Client: The target is a response regulator transcription factor from a Chloroflexota bacterium: MLLGRGGTVNTQPLVLVADDEPRITKLVALTLQEEGFRVVTASGGEEALKKAEEVRPDIVLLDIVMPDLDGIEVMRQLREWRPVPVILLTAKGATSDKAKGLDLGADDYIAKPFHPDELAARVRAVLRRASGGSPGAGIVAFQDIEIDLERRLLRKAGDLVPLSRTEWLLLQHLAAHAGKVVLHSELLTKVWGPEYRDDLQYLRVWISRVRRKLGAAPGEPGPIRTFQGIGYVLDTEGDLSEPVVRDPVPARTTAGAGAADQTGSTTGVPPTE

The starting binder is: MSSPFDAYGGSSEEWQRRLEWFFDALEEFEEKLKSGEMSDEEVMRELDRRIREDLPDISEHQADAFRRTMRMLIRVVRQ

The two are predicted to dock like this:
Amino acid sequence: MLLGRGGTVNTQPLVLVADDEPRITKLVALTLQEEGFRVVTASGGEEALKKAEEVRPDIVLLDIVMPDLDGIEVMRQLREWRPVPVILLTAKGATSDKAKGLDLGADDYIAKPFHPDELAARVRAVLRRASGGSPGAGIVAFQDIEIDLERRLLRKAGDLVPLSRTEWLLLQHLAAHAGKVVLHSELLTKVWGPEYRDDLQYLRVWISRVRRKLGAAPGEPGPIRTFQGIGYVLDTEGDLSEPVVRDPVPARTTAGAGAADQTGSTTGVPPTE
Amino acid sequence: MSSPFDAYGGSSEEWQRRLEWFFDALEEFEEKLKSGEMSDEEVMRELDRRIREDLPDISEHQADAFRRTMRMLIRVVRQ
């Protein structure tokens, strides 16, 4: 029985996999069943939508290219209906598949063919994020960024910025601890689970994605700052309103930039005249 | 662009050929397991032999993926 309410615990997560190639759905099903998942398959986009409603899967693995209704449209419709986590399946190097570089708000993507450890690990990570995040209360706002913890929305300069559930959970955890360094292991464990607790390269990739969603230029940290070897912090104070002391900088920025600079007519109130 | 779990294989075309090769093996061995023509151990030995002979350039990670998947097929057939 699929279970949706009241906190009753399912014994095995249910995965819906949608791909129009039966050999692929069989491969994915065998791989995930070996890793302890229940699997239901769909041969196309319309069947995927119908089965998602019928069986209410915990997660959907979704091929982008399907002849009847492509995976992007399936994902869009699933989001209107229910916020089920979605992982996109891509063909590595496929020319008809533009999953590379597409930011459609999927929770993750997996290149075909699937190594069993990678497939199962990504599915577990996405599922853990979906069940582990409690919405916070209130709004965290700074600069031109507004993070609505209850509605799970990010706005940048007034515009809604779409996030995947994974990007959201990462941002949510940083925002809940704004101004405080969150350890690498805590982020990895809380957001992706204990099997990821030492996977710093994985964390780095996801931090980079969230930085870009907050408006950081490539290669720049923006308001999420790195504490090398330690963790990350969402710096909502971002202020240099009073550069009392020019900091001894080698330890990373303390108060962000502070500062000092009297070159700045910085307070932005130069009404001079 | 690339996933942190990416880059375990050769070109997309080469990997597609390997996957098609593996699908044929899955179908053949499923039939032989159900009929009793091959035992579980015979299937795994024959898979390993075919990997060595037909896919000499396959990475360890890709070969292991094929082995794990075949083991699950065996378990499903035995259910």

Consultant: Every structure and effect discussed here is a computed prediction, with no binding measurements behind it.

Client: Categorise p.Met72Glu in the binder: affinity-enhancing, affinity-reducing, or affinity-neutral.

Consultant: Affinity-enhancing, as predicted. On binder helix 4, both methionine and glutamate lie against target Leu30, Gln33 and Glu34, so the local contacts don't explain the gain. The binder repositions: its Leu19 replaces its Trp15 against target Pro113, and its Gln62 meets target His115. This mutant becomes the parent sequence.

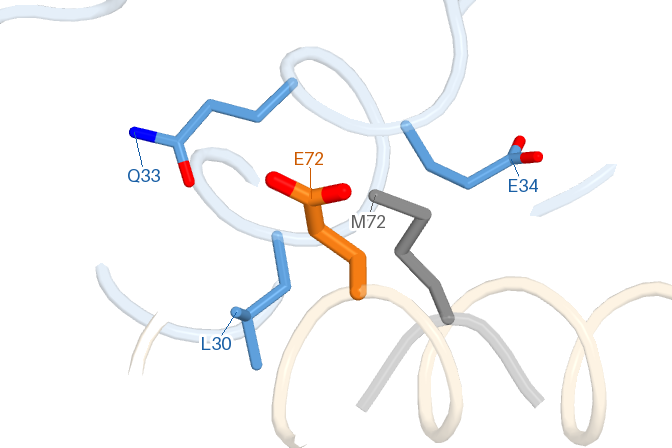
Binder p.Met72Glu beside target Leu30, Gln33 and Glu34, with the old side chain gray, the new one orange and target residues blue. The close-ups each come from a single predicted structure, whose polar contacts are dashed; the text counts only contacts that most of the models share.

Client: Predict the outcome of p.Phe23Tyr on complex formation with the target.

Consultant: Complex formation is predicted to be disfavoured. Phe23, on binder helix 2, rests against target Arg23, Ile24 and Leu27. Tyrosine loses the isoleucine as the binder shifts, although binder Trp15 regains target Pro113. The added hydroxyl may be poorly suited to this largely nonpolar patch.

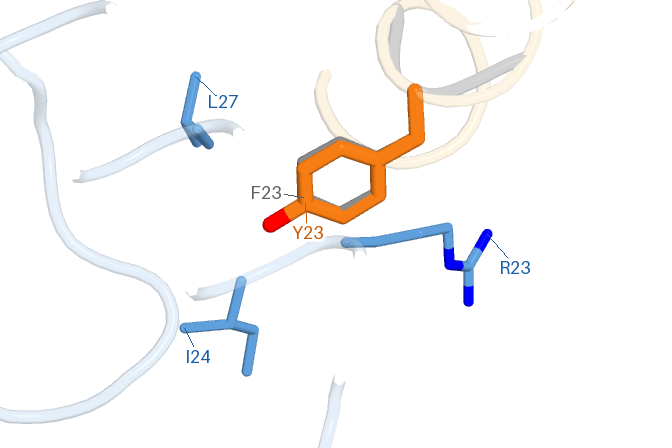
Binder p.Phe23Tyr near target Arg23, Ile24 and Leu27, with the old binder overlaid on the new pose.

Client: If you tried p.Leu19Phe, what outcome for binding would you anticipate?

Consultant: A large predicted decline. Leu19 on binder helix 2 touches Pro113 in a target loop, but with phenylalanine no reliable complex emerges. A rigid aromatic ring is perhaps too bulky for that space.

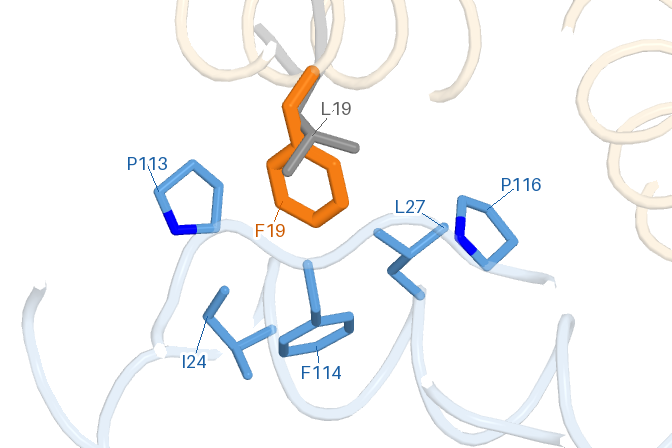
Binder p.Leu19Phe among target Ile24, Leu27, Pro113, Phe114 and Pro116.

Client: Before I put p.Phe23Asp on the order sheet, tell me: does it hurt binding?

Consultant: Yes, predicted binding suffers badly, and the binder cannot be placed with confidence. Aspartate removes the ring covering target Arg23, Ile24 and Leu27. Although it could in principle pair with the arginine, burying a charge beside two hydrophobic residues is probably costly. As with tyrosine, added polarity seems unwelcome.

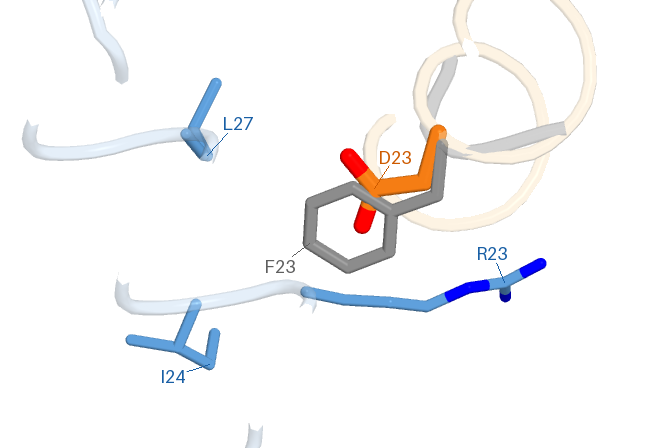
Binder p.Phe23Asp overlaid on the earlier pose, by target Arg23, Ile24 and Leu27.

Client: Does p.Val76Phe leave binding unchanged?

Consultant: No, modelled binding drops sharply. Val76 on binder helix 4 only grazes target Leu30 and Gln33, and the mutant has no dependable docking arrangement. A light contact need not mean there is room for a much larger side chain.

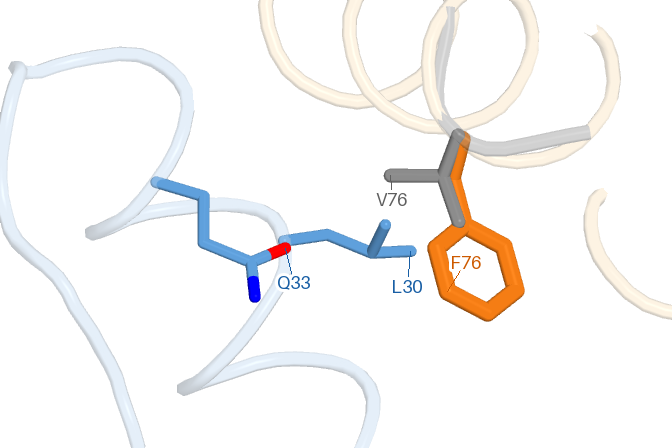
Binder p.Val76Phe overlaid on the earlier pose, by target Leu30 and Gln33.

Client: Is the p.Leu19Met mutant going to bind the target worse?

Consultant: Yes, it is predicted to bind worse. Methionine keeps leucine's contact with target Pro113, and binder Glu20 even gains a salt bridge to target Arg23, so the contacts don't account for the decline. Possibly branched leucine fits more snugly than either flexible methionine or bulky phenylalanine.

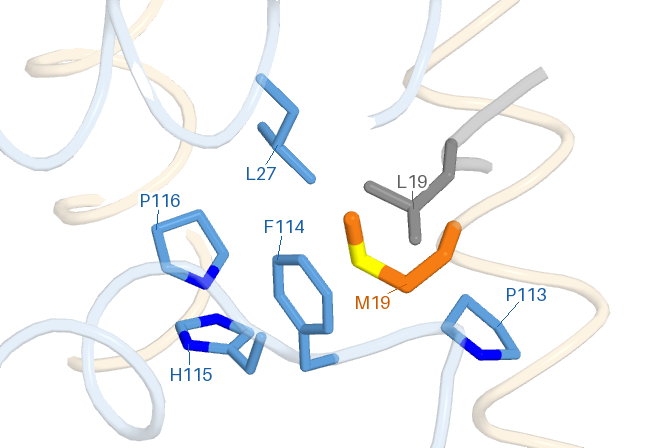
Binder p.Leu19Met with target Leu27 and Pro113 through Pro116.

Client: How would you categorise the effect of p.Phe5Trp on affinity?

Consultant: Affinity-neutral, or nearly so, in the prediction. Phe5 on binder helix 1 leans on target Arg122 and Tyr196, whereas tryptophan lies against target His115, Asp117 and Glu118. Binder Ser12 also picks up target Lys92. One set of contacts seems to substitute for the other, and the parent sequence keeps phenylalanine.

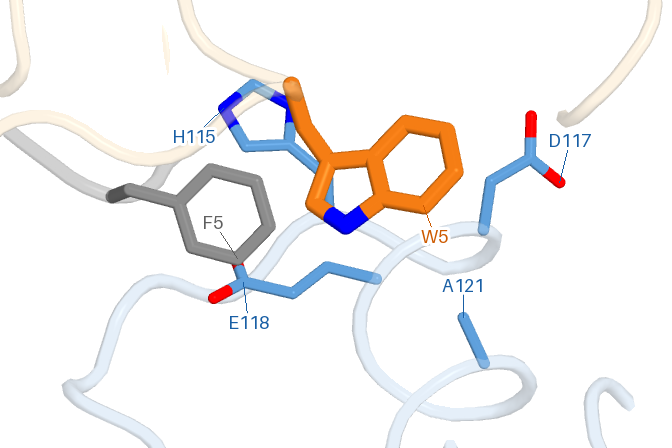
Binder p.Phe5Trp near target His115, Asp117, Glu118 and Ala121, with the old binder overlaid on the new pose.

Client: Predict the outcome of p.Gln16Tyr on complex formation.

Consultant: Complex formation is predicted to be strongly disfavoured. Gln16 on binder helix 2 sits against target Pro113, and tyrosine leaves the binder without a convincing placement. As at binder position 19, one helical turn away, an aromatic ring may crowd the target loop.

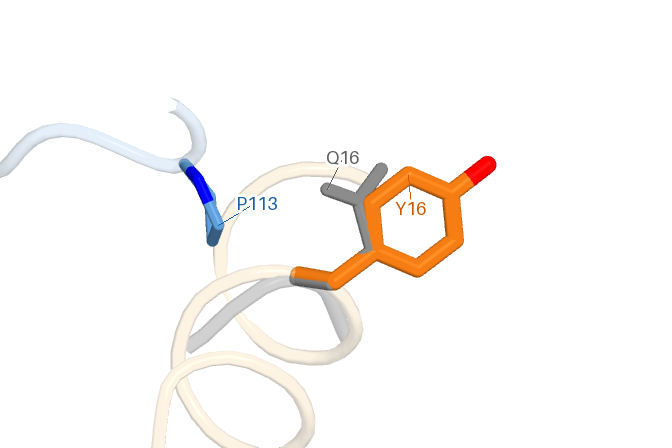
Binder p.Gln16Tyr overlaid on the earlier pose, by target Pro113.

Client: What would you anticipate for binding with p.Phe5Arg?

Consultant: Essentially no predicted change. Arginine gives up phenylalanine's contacts with target Arg122 and Tyr196 and finds no lasting partner. Meanwhile the binder moves, letting its Trp15 meet target Pro113 and Pro116 and hydrogen-bond to the backbone of target Phe114. That may compensate, or binder position 5 may simply matter little. The substitution is not kept.

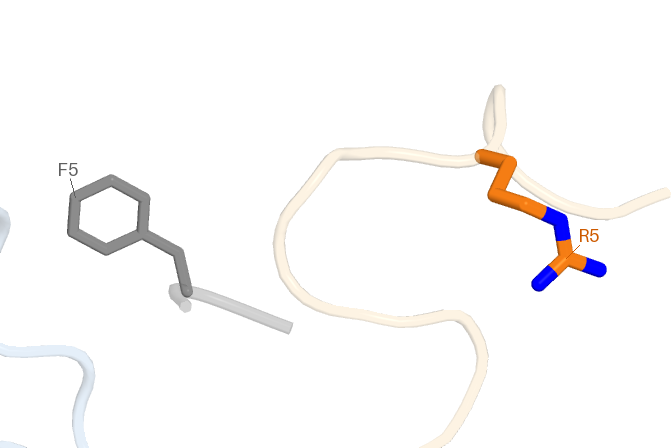
Binder p.Phe5Arg, with the old binder overlaid on the new pose and no target residue close enough to draw.

Client: Before I order p.Gln16Lys/p.Glu30Asp, does it hurt binding?

Consultant: Yes, computed binding suffers greatly, with no trustworthy complex. On helix 2 of the parent sequence, Gln16 touches target Pro113 and Glu30 forms a salt bridge with target Lys26. One substitution puts a charge by the loop and the other shortens the acid's reach, but this mutant cannot separate their effects.

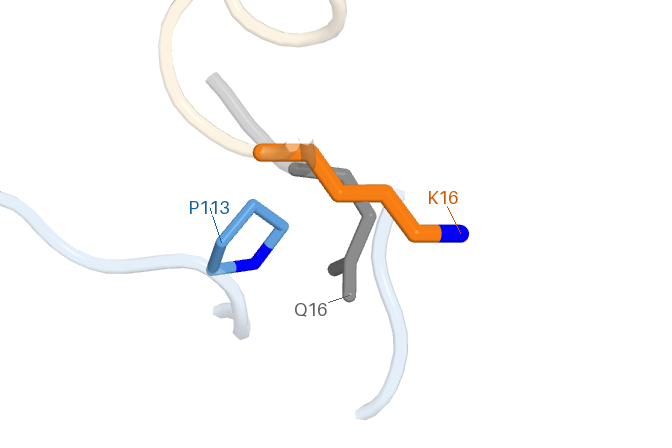
Binder p.Gln16Lys beside target Pro113.

Client: Does p.Glu72His leave binding unchanged?

Consultant: No, predicted binding goes down steeply. Binder Glu72 lies along target Leu30, Gln33 and Glu34, while the histidine mutant has no well-defined position on the target. Glutamate and methionine both dock, so this site may accommodate a flexible chain better than a ring.

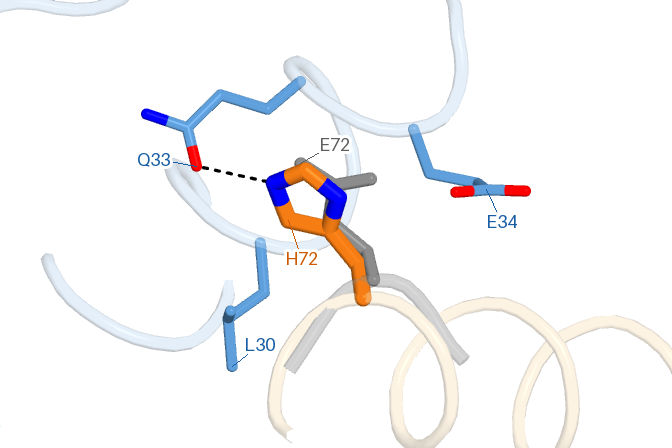
Binder p.Glu72His beside target Leu30, Gln33 and Glu34.

Client: Is the p.Asp24Trp mutant going to bind worse?

Consultant: Yes, far worse by prediction. Asp24 on binder helix 2 makes a salt bridge with target Arg23, and with tryptophan the docking becomes uncertain. Losing the charge pair, adding a large ring, or both could be responsible.

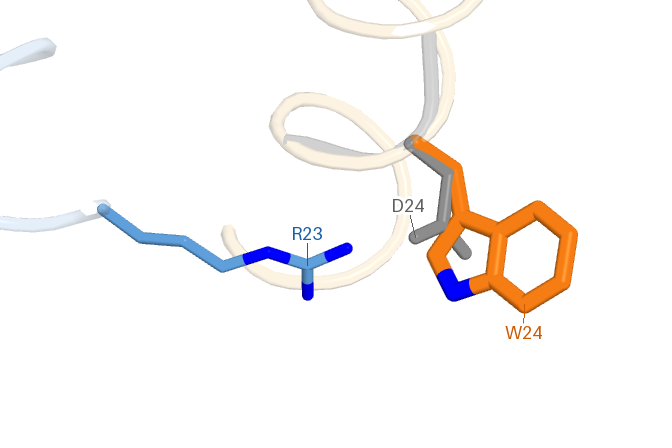
Binder p.Asp24Trp overlaid on the earlier pose, by target Arg23.

Client: Categorise p.Glu27Tyr: enhancing, reducing or neutral for affinity?

Consultant: It is expected to be strongly affinity-reducing. Glu27 on binder helix 2 also pairs with target Arg23, and the tyrosine mutant yields no credible bound structure. Together with the previous mutant, this suggests the arginine favours having both acids nearby, though each replacement adds bulk as well as removing charge.

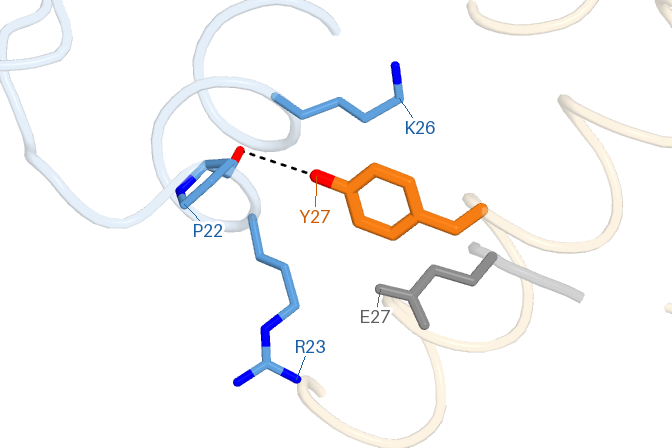
Binder p.Glu27Tyr with target Pro22, Arg23 and Lys26.

Client: Predict the outcome of p.Arg18Lys/p.His61Asp on complex formation.

Consultant: Complex formation is predicted to be favoured. Position 18 on binder helix 2 has no consistent target partner as either arginine or lysine. His61 on binder helix 4 rests against and hydrogen-bonds to target Asp117, whereas aspartate only brushes target His115 and Asp117 in a shifted complex. Trading a hydrogen bond for neighbouring acids doesn't explain a gain, and neither substitution can be credited alone. Both enter the parent sequence.

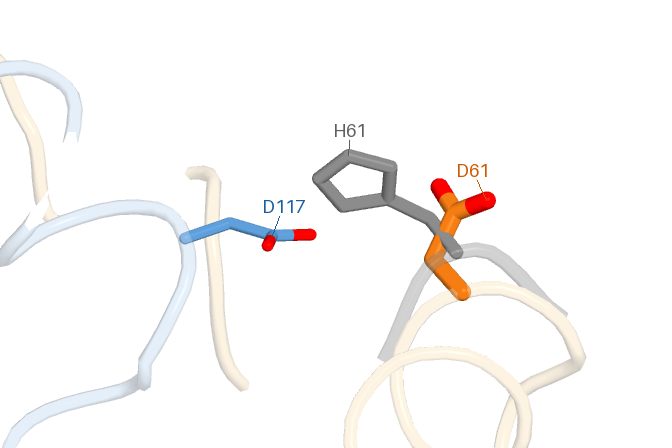
Binder p.His61Asp beside target Asp117.

Client: If you tried p.Gln16Arg/p.Glu72Met, what would you anticipate?

Consultant: A decline in modelled binding. Binder Arg16 still touches target Pro113, and binder Met72 keeps target Leu30, Gln33 and Glu34. The binder resettles, with its Asp61 reaching target Ser164 and its Leu19 leaving target Pro113. Restoring methionine undoes an earlier favourable substitution, which plausibly contributes, but arginine's share is unknown.

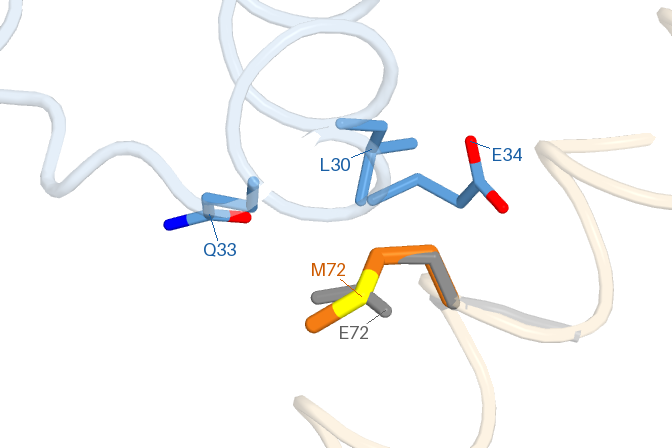
Binder p.Glu72Met near target Leu30, Gln33 and Glu34, with the old binder overlaid on the new pose.

Client: Before p.Thr69Ile goes on the order sheet, does it hurt binding?

Consultant: No, it is actually predicted to help. Thr69 on binder helix 4 contacts target Leu30, and isoleucine reaches both that leucine and target Pro116. It keeps threonine's branched shape while replacing the hydroxyl with hydrocarbon, which probably suits these nonpolar neighbours. As the complex adjusts, binder Phe5 leaves target Arg122 and meets target Asp117. This mutant becomes the parent sequence.

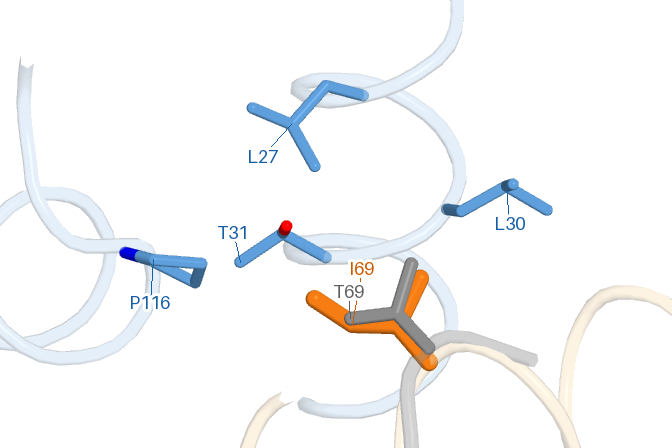
Binder p.Thr69Ile among target Leu27, Leu30, Thr31 and Pro116.

Client: Does p.Glu30Asp on its own leave binding unchanged?

Consultant: No, computed binding goes down. The salt bridge to target Lys26 survives, but binder Phe5 loses target Asp117 and binder Ser12 loses target Lys92. The shorter acid may hold its partner with less favourable geometry. The decline is milder than with p.Gln16Lys/p.Glu30Asp, hinting that the lysine substitution added harm there, though the parent sequence differs.

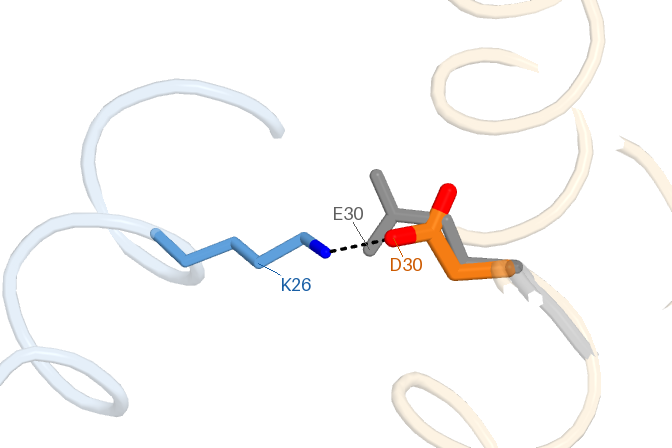
Binder p.Glu30Asp near target Lys26, with the old binder overlaid on the new pose.

Client: Which design comes out best overall?

Consultant: The one carrying p.Arg18Lys/p.His61Asp/p.Thr69Ile/p.Met72Glu, which has a confidently modelled interface and is predicted to bind far better than the starting binder: MSSPFDAYGGSSEEWQRKLEWFFDALEEFEEKLKSGEMSDEEVMRELDRRIREDLPDISEDQADAFRRIMRELIRVVRQ

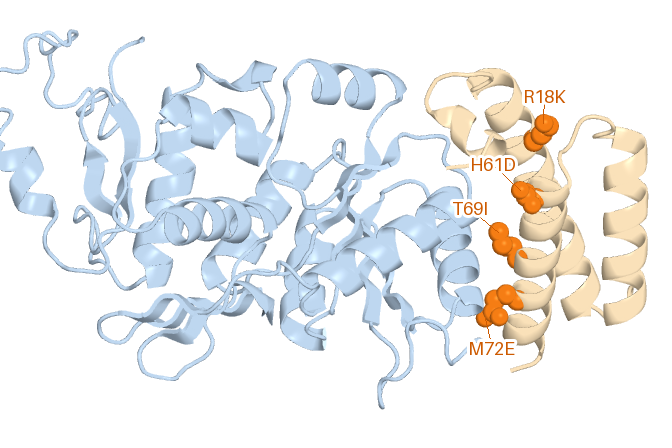
The whole final complex, with the target pale blue, the binder pale orange and side chains that differ from the start as orange spheres.

Client: So what does this target want from a binder?

Consultant: The predictions favour a nonpolar centre bordered by charge pairs, presented by binder helices 2 and 4. In the centre, they favour binder Phe23 against target Leu27, binder Leu19 against target Pro113, and binder Ile69 spanning target Leu30 and Pro116. At the border, they favour binder Asp24 and Glu27 for target Arg23, the longer acid at binder position 30 for target Lys26, and glutamate at binder position 72. Binder Gln16 is best retained, and binder Lys18 and Asp61 are supported only as a pair.

Other contacts appear in the final model but are not probed by any substitution. Binder Trp15 covers target Pro113 through Pro116, binder Leu26 and Leu73 meet target Leu30, and binder Arg68 forms salt bridges with target Glu34, Glu35 and Asp117.

Binder position 5 tolerates tryptophan or arginine. The predictions disfavour added polarity at binder position 23, methionine at 19 and, especially, new aromatic rings at 16, 19, 24, 27, 72 or 76.